# Designing an antibody against a Dietzia Holliday junction resolvase

The target is a Holliday junction resolvase from Dietzia, or possibly one domain of it.

Target sequence: MSRSKAKGTAMETLIVTALQEHLGPEICRRTTSGAKDRGDIHGLYIRGLRTVAEVKNTKATQLGTHWNEVEIERGNDDADVGILIHKRHGKGQALDQWVTLTVRELLTIITGERP

Starting antibody Fv: VH: EVQLVESGGGLVQPGGSLRLSCSASGFTFDGYAMHWVRQVPGKGLVWISFTHSVSDETAYADSVRGRFIISRDNAKNTLYLEMNNLRGEDTAVYYCARRYTDFDDWGQGTLVTVSS VL: DIQLTQSPDSLAVSLGERATINCKSSQSLRYKKSPRPFLNWYQQRPGQPPRLLIHWASTLASGVPDRFSGSGFGTDFTLTITSLQAEDVAIYYCQQFFKWPLTFGQGTKLEIK

Predicted complex (target, then binder):
């Protein structure tokens, strides 16, 4: 296991644990490597909207590349919303990490329908 | 409209086996975790088992651990409960359920009777 | 396992009056860092599957009339039905989703006096 893969797994575990503590035990890491990637976290819903989440813990922030991954995963999972959860350097707590989404995602969450 | 329809219940002798099915429609089945809950007629609800949508993570009540196997076929939108070494205390109506914060989706149940 | 004990086992209440059902957990159903208890309430009318009424101890499920309410914080929870209606005749269950295995209370049968 590469150091980069170990850091990514630790970050996913950190986030999932915090989500479980606030939302319930049904949230878990997606450990399946099927034909299509559907994100890193299962069981996440925002106001009933099924949500895929990609978790990144990299030195350099590459929002464009990472967001393209989120969009592919959302399509594969037929989800309503995609989000990118990523490392906020200097902050160790799960709840202090960044969440990035587009304005389209924000409107979907607010209205319940994807424009 | 979400629909969950259980089937496969019936009369079986102690020590026997049954396989219950739960057919799902009206939602993206492989995006949701699923549960089995049973109810002895005239008695309360007892949670049995849970399975994740795309992982091998499962959970079982102690009373059925090692005898019951929960599984799913996402391509067929179907949840299963394989029940082995059945006992009289397993007699109940078996419900499948999709449970999340704002949803209340249960099937109508299927009766399993374990009797000599 | 977390044990949930409901009281009373049954009660009879006149139409239009208030019904109160209690649920006591053998341990706290909330994390220190989380404000919401992991406790649901279900209604089961005769011959029907259960229906979610209350989520997170106090949040009404979609489509549930506001004469239903829930309260509680750690181990002691209450379901209240104001202005009782005929369709409220059912068995009511509390249910915890704090840890595996998920567990239900034994149920409380509500009848019209």
């Amino acid at each position: 296991m590469s150091r980069s893969k170990a850091k990514g797994t630790a970050m996913e575990t950190l986030i999932v644990t915090a989500l479980q503590e606030h939302l319930g035990p049904e949230i878990c890491r997606r450990t399946t490597s099927g034909a299509k990637d559907r994100g890193d976290i299962h069981g996440l819903y925002i106001r009933g909207l099924r949500t895929v989440a990609e978790v990144k813990n990299t030195k350099a922030t590459q929002l464009g590349t990472h967001w393209n991954e989120v969009e592919i995963e959302r399509g594969n999972d037929d989800a309503d919303v995609g989000i990118l959860i990523h490392k906020r350097h200097g902050k160790g707590q799960a709840l202090d990490q960044w969440v990035t989404l587009t304005v389209r995602e924000l409107l979907t969450i607010i209205t319940g329908e994807r424009p | 409209e979400v629909q969950l329809v259980e089937s496969g219940g019936g009369l079986v002798q102690p020590g026997g086996s049954l396989r219950l099915s739960c057919s799902a429609s009206g939602f993206t089945f492989d995006g949701y975790a699923m549960h089995w809950v049973r109810q002895v007629p005239g008695k309360g609800l007892v949670w049995i088992s849970f399975t994740h949508s795309v992982s091998d993570e499962t959970a079982y009540a102690d009373s059925v651990r090692g005898r019951f196997i929960i599984s799913r076929d996402n391509a067929k939108n179907t949840l299963y409960l394989e029940m082995n070494n059945l006992r009289g205390e397993d007699t109940a109506v078996y419900y499948c359920a999709r449970r999340y914060t704002d949803f209340d989706d249960w099937g109508q149940g299927t009766l399993v009777t374990v009797s000599s | 396992d977390i044990q949930l004990t409901q009281s009373p086992d049954s009660l009879a209440v006149s139409l239009g009056e208030r019904a109160t059902i209690n649920c006591k957990s053998s341990q706290s159903l909330r994390y220190k860092k989380s404000p919401r208890p992991f406790l649901n309430w279900y209604q089961q009318r005769p011959g029907q599957p259960p229906r979610l009424l209350i989520h997170w101890a106090s949040t009404l499920a979609s489509g549930v009339p506001d004469r239903f309410s829930g309260s509680g914080f750690g181990t002691d929870f209450t379901l209240t039905i104001t202005s009782l209606q005929a369709e409220d005749v059912a068995i009511y269950y509390c249910q915890q989703f704090f840890k595996w295995p998920l567990t239900f209370g034994q149920g409380t049968k509500l009848e019209i006096k």

The site is mostly loops, including G24–E26, C28–T32, R38 and H42, alongside helical Q20–L23 and strand residues Y45 and R50. Antibody residues are marked VH or VL and numbered sequentially along each chain; unmarked residues are the target's. All structures and binding effects here are computed, not measured.

## Trial 1: VH A33N + VL F38T

Problem: The starting antibody has no reliable pose, so its contacts are unknown. Do polar residues in CDR-H1 and CDR-L1 help?

Solution: The modelled interaction gets weaker. The pose stays uncertain, leaving no contacts to explain why.

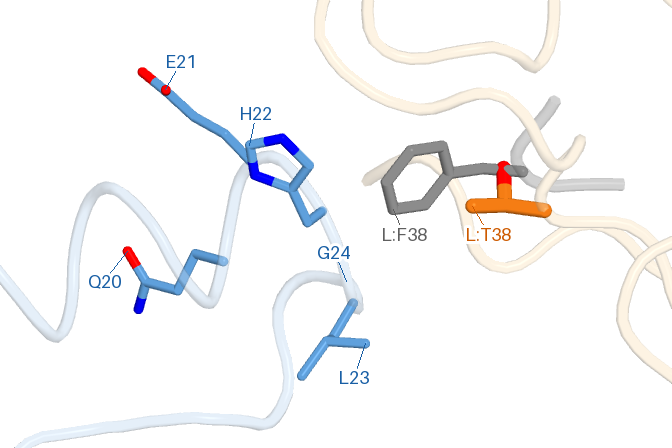
VL F38T near Q20–G24, with the old side chain gray, the new one orange and target residues blue. Here and below, any dashes link polar atoms that lie close in one sampled model; the description keeps to bonds found in a majority of the models.

## Trial 2: VH E57R + VL F97L + VL W100F

Problem: Again without known contacts, what does a CDR-H2 charge reversal do alongside two smaller CDR-L3 side chains?

Solution: The combination is predicted to be harmful. No dependable pose emerges.

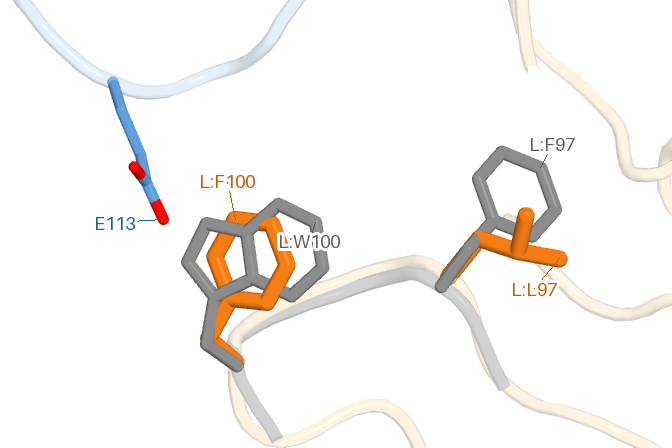
VL W100F + VL F97L with E113, the old binder overlaid on the new pose.

## Trial 3: VH T28A + VH F50K + VL F97M

Problem: What if the still unplaced antibody loses a hydroxyl and two aromatic rings?

Solution: Predicted binding weakens, with placement too uncertain to suggest a cause. The starting sequence stays.

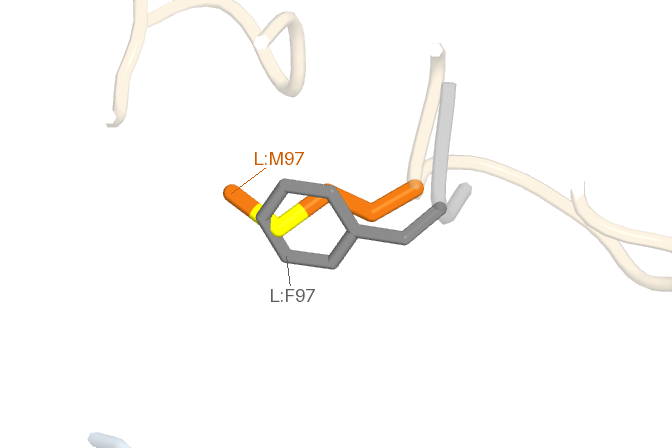
VL F97M, the old binder overlaid on the new pose, with no target residue close enough to draw.

## Trial 4: VH S53D + VH E57H

Problem: Neither CDR-H2 residue has a known partner. What happens when the loop's negative charge moves?

Solution: The modelled interaction gets stronger and a credible pose appears, making this the best design so far. VH D53 forms salt bridges with R30 and R38 and hydrogen-bonds to H42, while VH H57 rests against C28. The arginines plausibly outweigh repulsion from nearby D77, though neither mutation is tested alone.

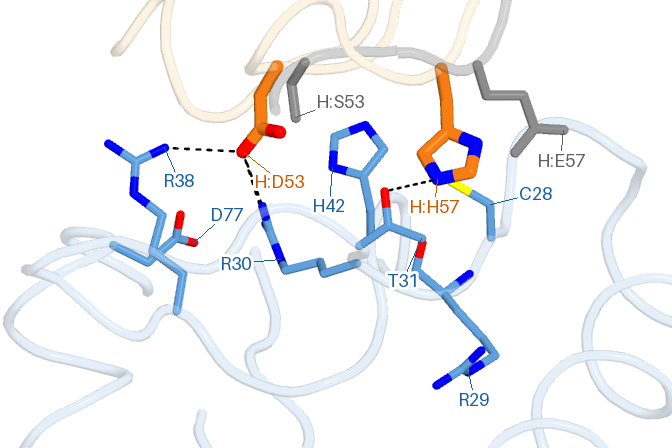
VH S53D + VH E57H among C28, R30, R38, H42 and D77.

## Trial 5: VH D30N + VH D56N + VH Y100W

Problem: VH D30 makes a backbone hydrogen bond to R38, and VH D56 grazes T31. VH Y100 lies against Y45 and bonds to G43's backbone. How do two amides and a larger ring fare?

Solution: They are predicted to be harmless but bring no gain, and are dropped. VH N56 hydrogen-bonds to T31, perhaps offsetting losses: VH N30 only brushes R38 and R50, and VH W100 has no lasting contact.

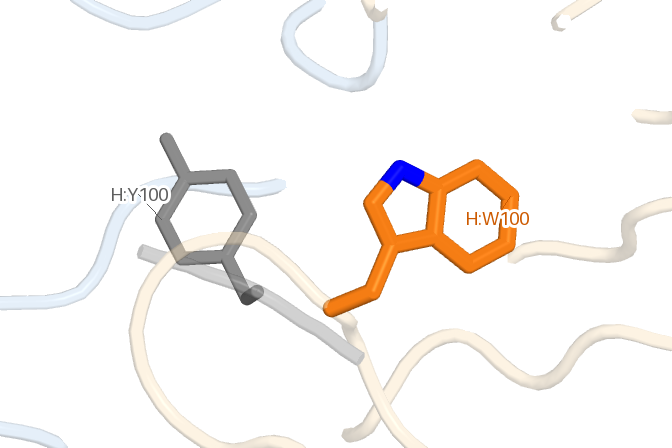
VH Y100W, the old binder overlaid on the new pose, with no target residue within drawing range.

## Trial 6: VH G31H + VH H52N + VL Y31P

Problem: VH G31 makes a backbone hydrogen bond to Y45, VH H52 contacts C28 and H42, and VL Y31 leans on E21. What does adding one side chain while shrinking two do?

Solution: Predicted binding holds level, so nothing is kept. VH H31 adds bonds to R50 and D78, but VH N52 loses C28 and VL P31 hardly reaches E21. These effects may cancel.

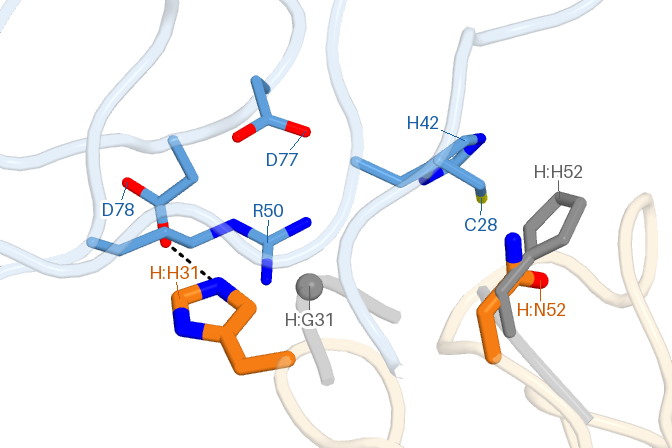
VH G31H + VH H52N with C28, H42, R50, D77 and D78.

## Trial 7: VH R99L + VH Y100P

Problem: In CDR-H3, VH R99 forms a salt bridge with E26, and VH Y100 touches G43 and Y45. Can nonpolar residues replace them?

Solution: The modelled interaction gets weaker, and the pose becomes unreliable. Leucine cannot pair with E26's charge, and proline may distort the loop; either could be responsible.

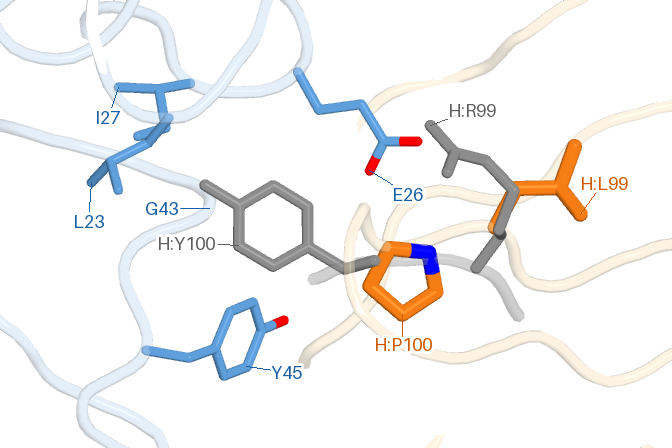
VH Y100P + VH R99L near E26, G43 and Y45.

## Trial 8: VH G31H + VH V54D + VL L102Y

Problem: VH G31 has only its backbone bond to Y45, while VH V54 and VL L102, in CDR-L3, have no steady partners. What do polar side chains do here?

Solution: The set is predicted to be helpful and is carried forward. VH H31 again reaches R50 and D78, and VH D54 forms salt bridges with R30 and R38. VL Y102 covers P25 and hydrogen-bonds to E26. VH D53 trades R30 for R50. Filling underused positions with complementary groups probably explains the shared gain.

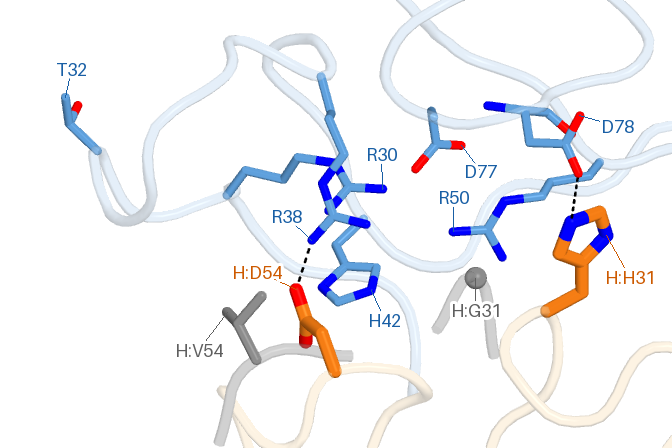
VH G31H + VH V54D with R30, R38, R50 and D78.

## Trial 9: VH D53N + VL W100L + VL Y102H

Problem: VH D53 engages R50 and H42, while VL W100 and VL Y102 press on P25 and E26. What follows from removing the charge and shrinking both aromatics?

Solution: The modelled interaction gets much weaker, with no trustworthy pose. The mutations likely undermine two anchors at once.

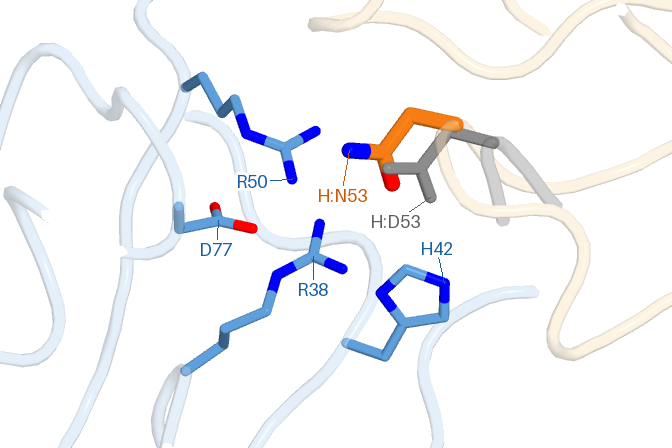
VH D53N beside R38, H42, R50 and D77.

## Trial 10: VH H31Q + VH D54N + VH Y100Q

Problem: VH H31 contacts Y45, R50 and D78; VH D54 pairs with R30 and R38; VH Y100 now touches G48. Can amides stand in?

Solution: Predicted binding barely changes, and the best design so far stays. VH Q31 keeps similar partners, VH N54 bonds to H42, and VH Q100 meets Y45. VH D53 regains R30, possibly compensating for the lost charge.

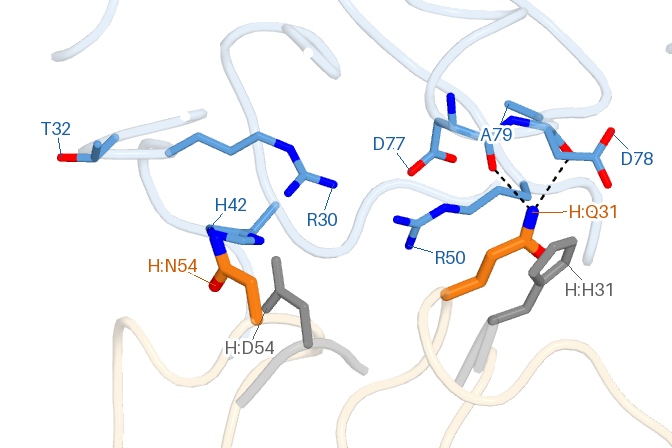
VH H31Q + VH D54N with R30, H42, R50 and D78.

## Trial 11: VH Y32F + VH H52T + VH Y100L

Problem: VH Y32 lies against Y45, VH H52 contacts E26, C28 and H42, and VH Y100 touches G48. What does trimming all three do?

Solution: The modelled interaction gets stronger, and all three are retained. VH F32 keeps Y45, VH T52 touches only H42, and VH L100 has no persistent partner, so their own contacts do not explain the gain. The loops may settle differently: VH D53 recovers R30, though VH D54 loses R38.

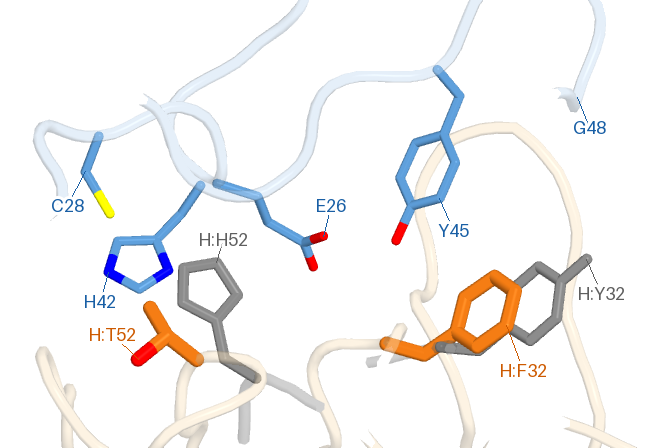
VH H52T + VH Y32F near E26, C28, H42 and Y45.

## Trial 12: VH D56I + VL Y102R

Problem: VH D56 hydrogen-bonds to T31, T32 and H42, and VL Y102 sits against P25. Do isoleucine and arginine suit these spots?

Solution: The pair is predicted to be very harmful, leaving the pose in doubt. Unlike the asparagine tried earlier, isoleucine has no side-chain hydrogen bonds to offer, and arginine may cover P25 poorly.

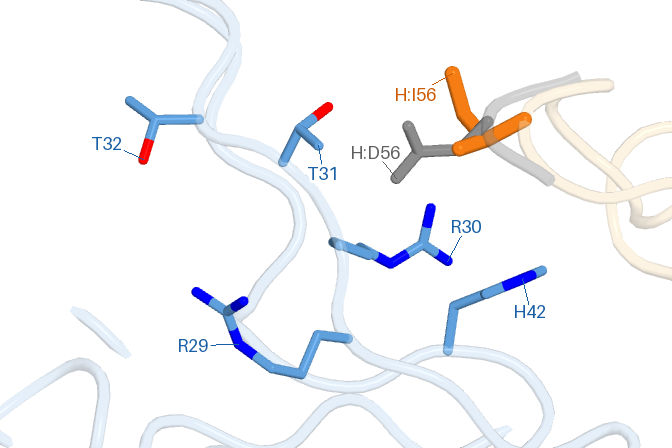
VH D56I beside T31, T32 and H42.

## Trial 13: VH H31M + VH F32S + VL Y102E

Problem: VH H31 contacts Y45, R50 and D77, VH F32 meets Y45, and VL Y102 meets P25. What happens without their rings?

Solution: Predicted binding falls sharply. VH M31 loses hydrogen bonds to R50 and D77, VH S32 scarcely reaches Y45, and VL E102 puts negative charge beside E26. Lost packing and repulsion probably combine.

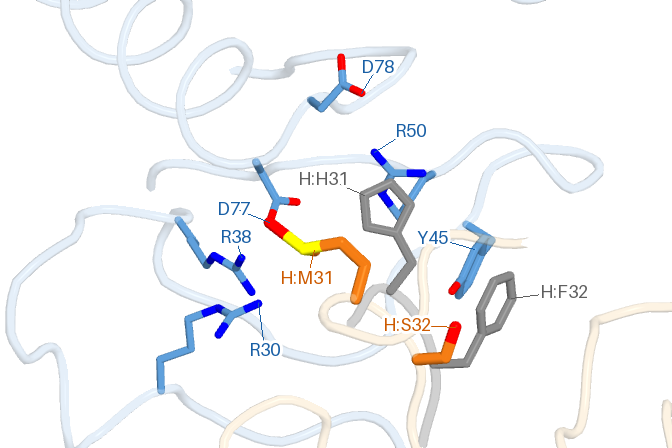
VH H31M + VH F32S with Y45, R50, D77 and D78.

## Trial 14: VH F32Y + VH A33G + VL F98K

Problem: VH F32 rests on Y45, while VH A33 and VL F98 just brush E26 and P25, respectively. How do a restored hydroxyl, a glycine and a lysine fare?

Solution: The modelled interaction gets stronger, and the mutations are kept. VH Y32 stays on Y45, VH G33 has no steady contact, and VL K98 still skims P25. Hydrogen bonds to E21, H22 and T32 disappear elsewhere, so the contacts leave this gain unexplained.

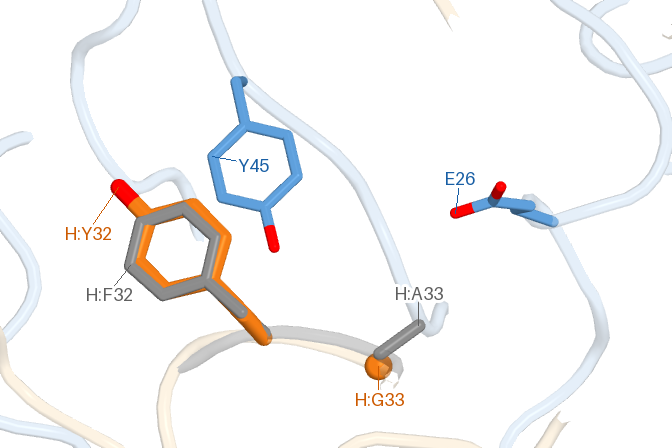
VH F32Y + VH A33G with E26 and Y45.

## What this target wants

Trial 14 gives the best design overall, with a confidently modelled interface and far stronger predicted binding than the start.

Final sequence: VH: EVQLVESGGGLVQPGGSLRLSCSASGFTFDHYGMHWVRQVPGKGLVWISFTTDDSDHTAYADSVRGRFIISRDNAKNTLYLEMNNLRGEDTAVYYCARRLTDFDDWGQGTLVTVSS VL: DIQLTQSPDSLAVSLGERATINCKSSQSLRYKKSPRPFLNWYQQRPGQPPRLLIHWASTLASGVPDRFSGSGFGTDFTLTITSLQAEDVAIYYCQQFKKWPYTFGQGTKLEIK

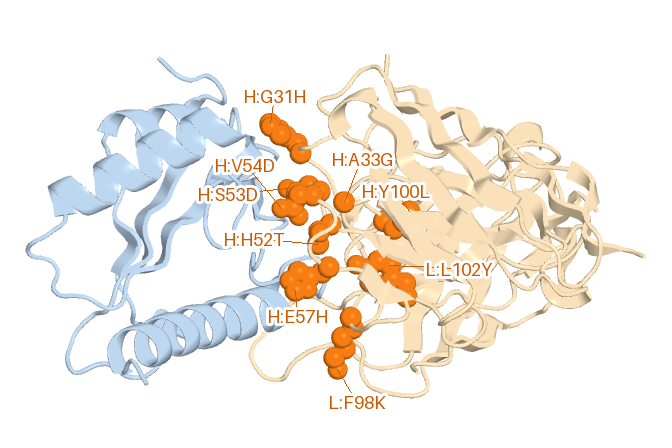
The final complex, target pale blue and binder pale orange, with side chains that differ from the start as orange spheres.

The predictions favor an acidic, hydrogen-bonding CDR-H2. VH D53 pairs with R30, R38 and R50, supported by VH D54, while VH D56 bonds to T31 and H42 and VH H57 rests on C28. Asparagine appears tolerable at VH 54 and VH 56.

They also favor histidine or glutamine at VH 31 near R50, an aromatic ring at VH 32 against Y45, and positive VH R99 opposite E26. Large aromatics, VL W100 and VL Y102, cover P25 and E26, while VL F38 and VL W56 pack around L23. VH 100 needs no steady target contact.

Avoid neutralizing VH 53, placing hydrophobic residues at VH 56 or VH 99, shrinking the contacting aromatics, or charging VL 102. Each warning comes from combined mutations, so the individual effects remain inferences.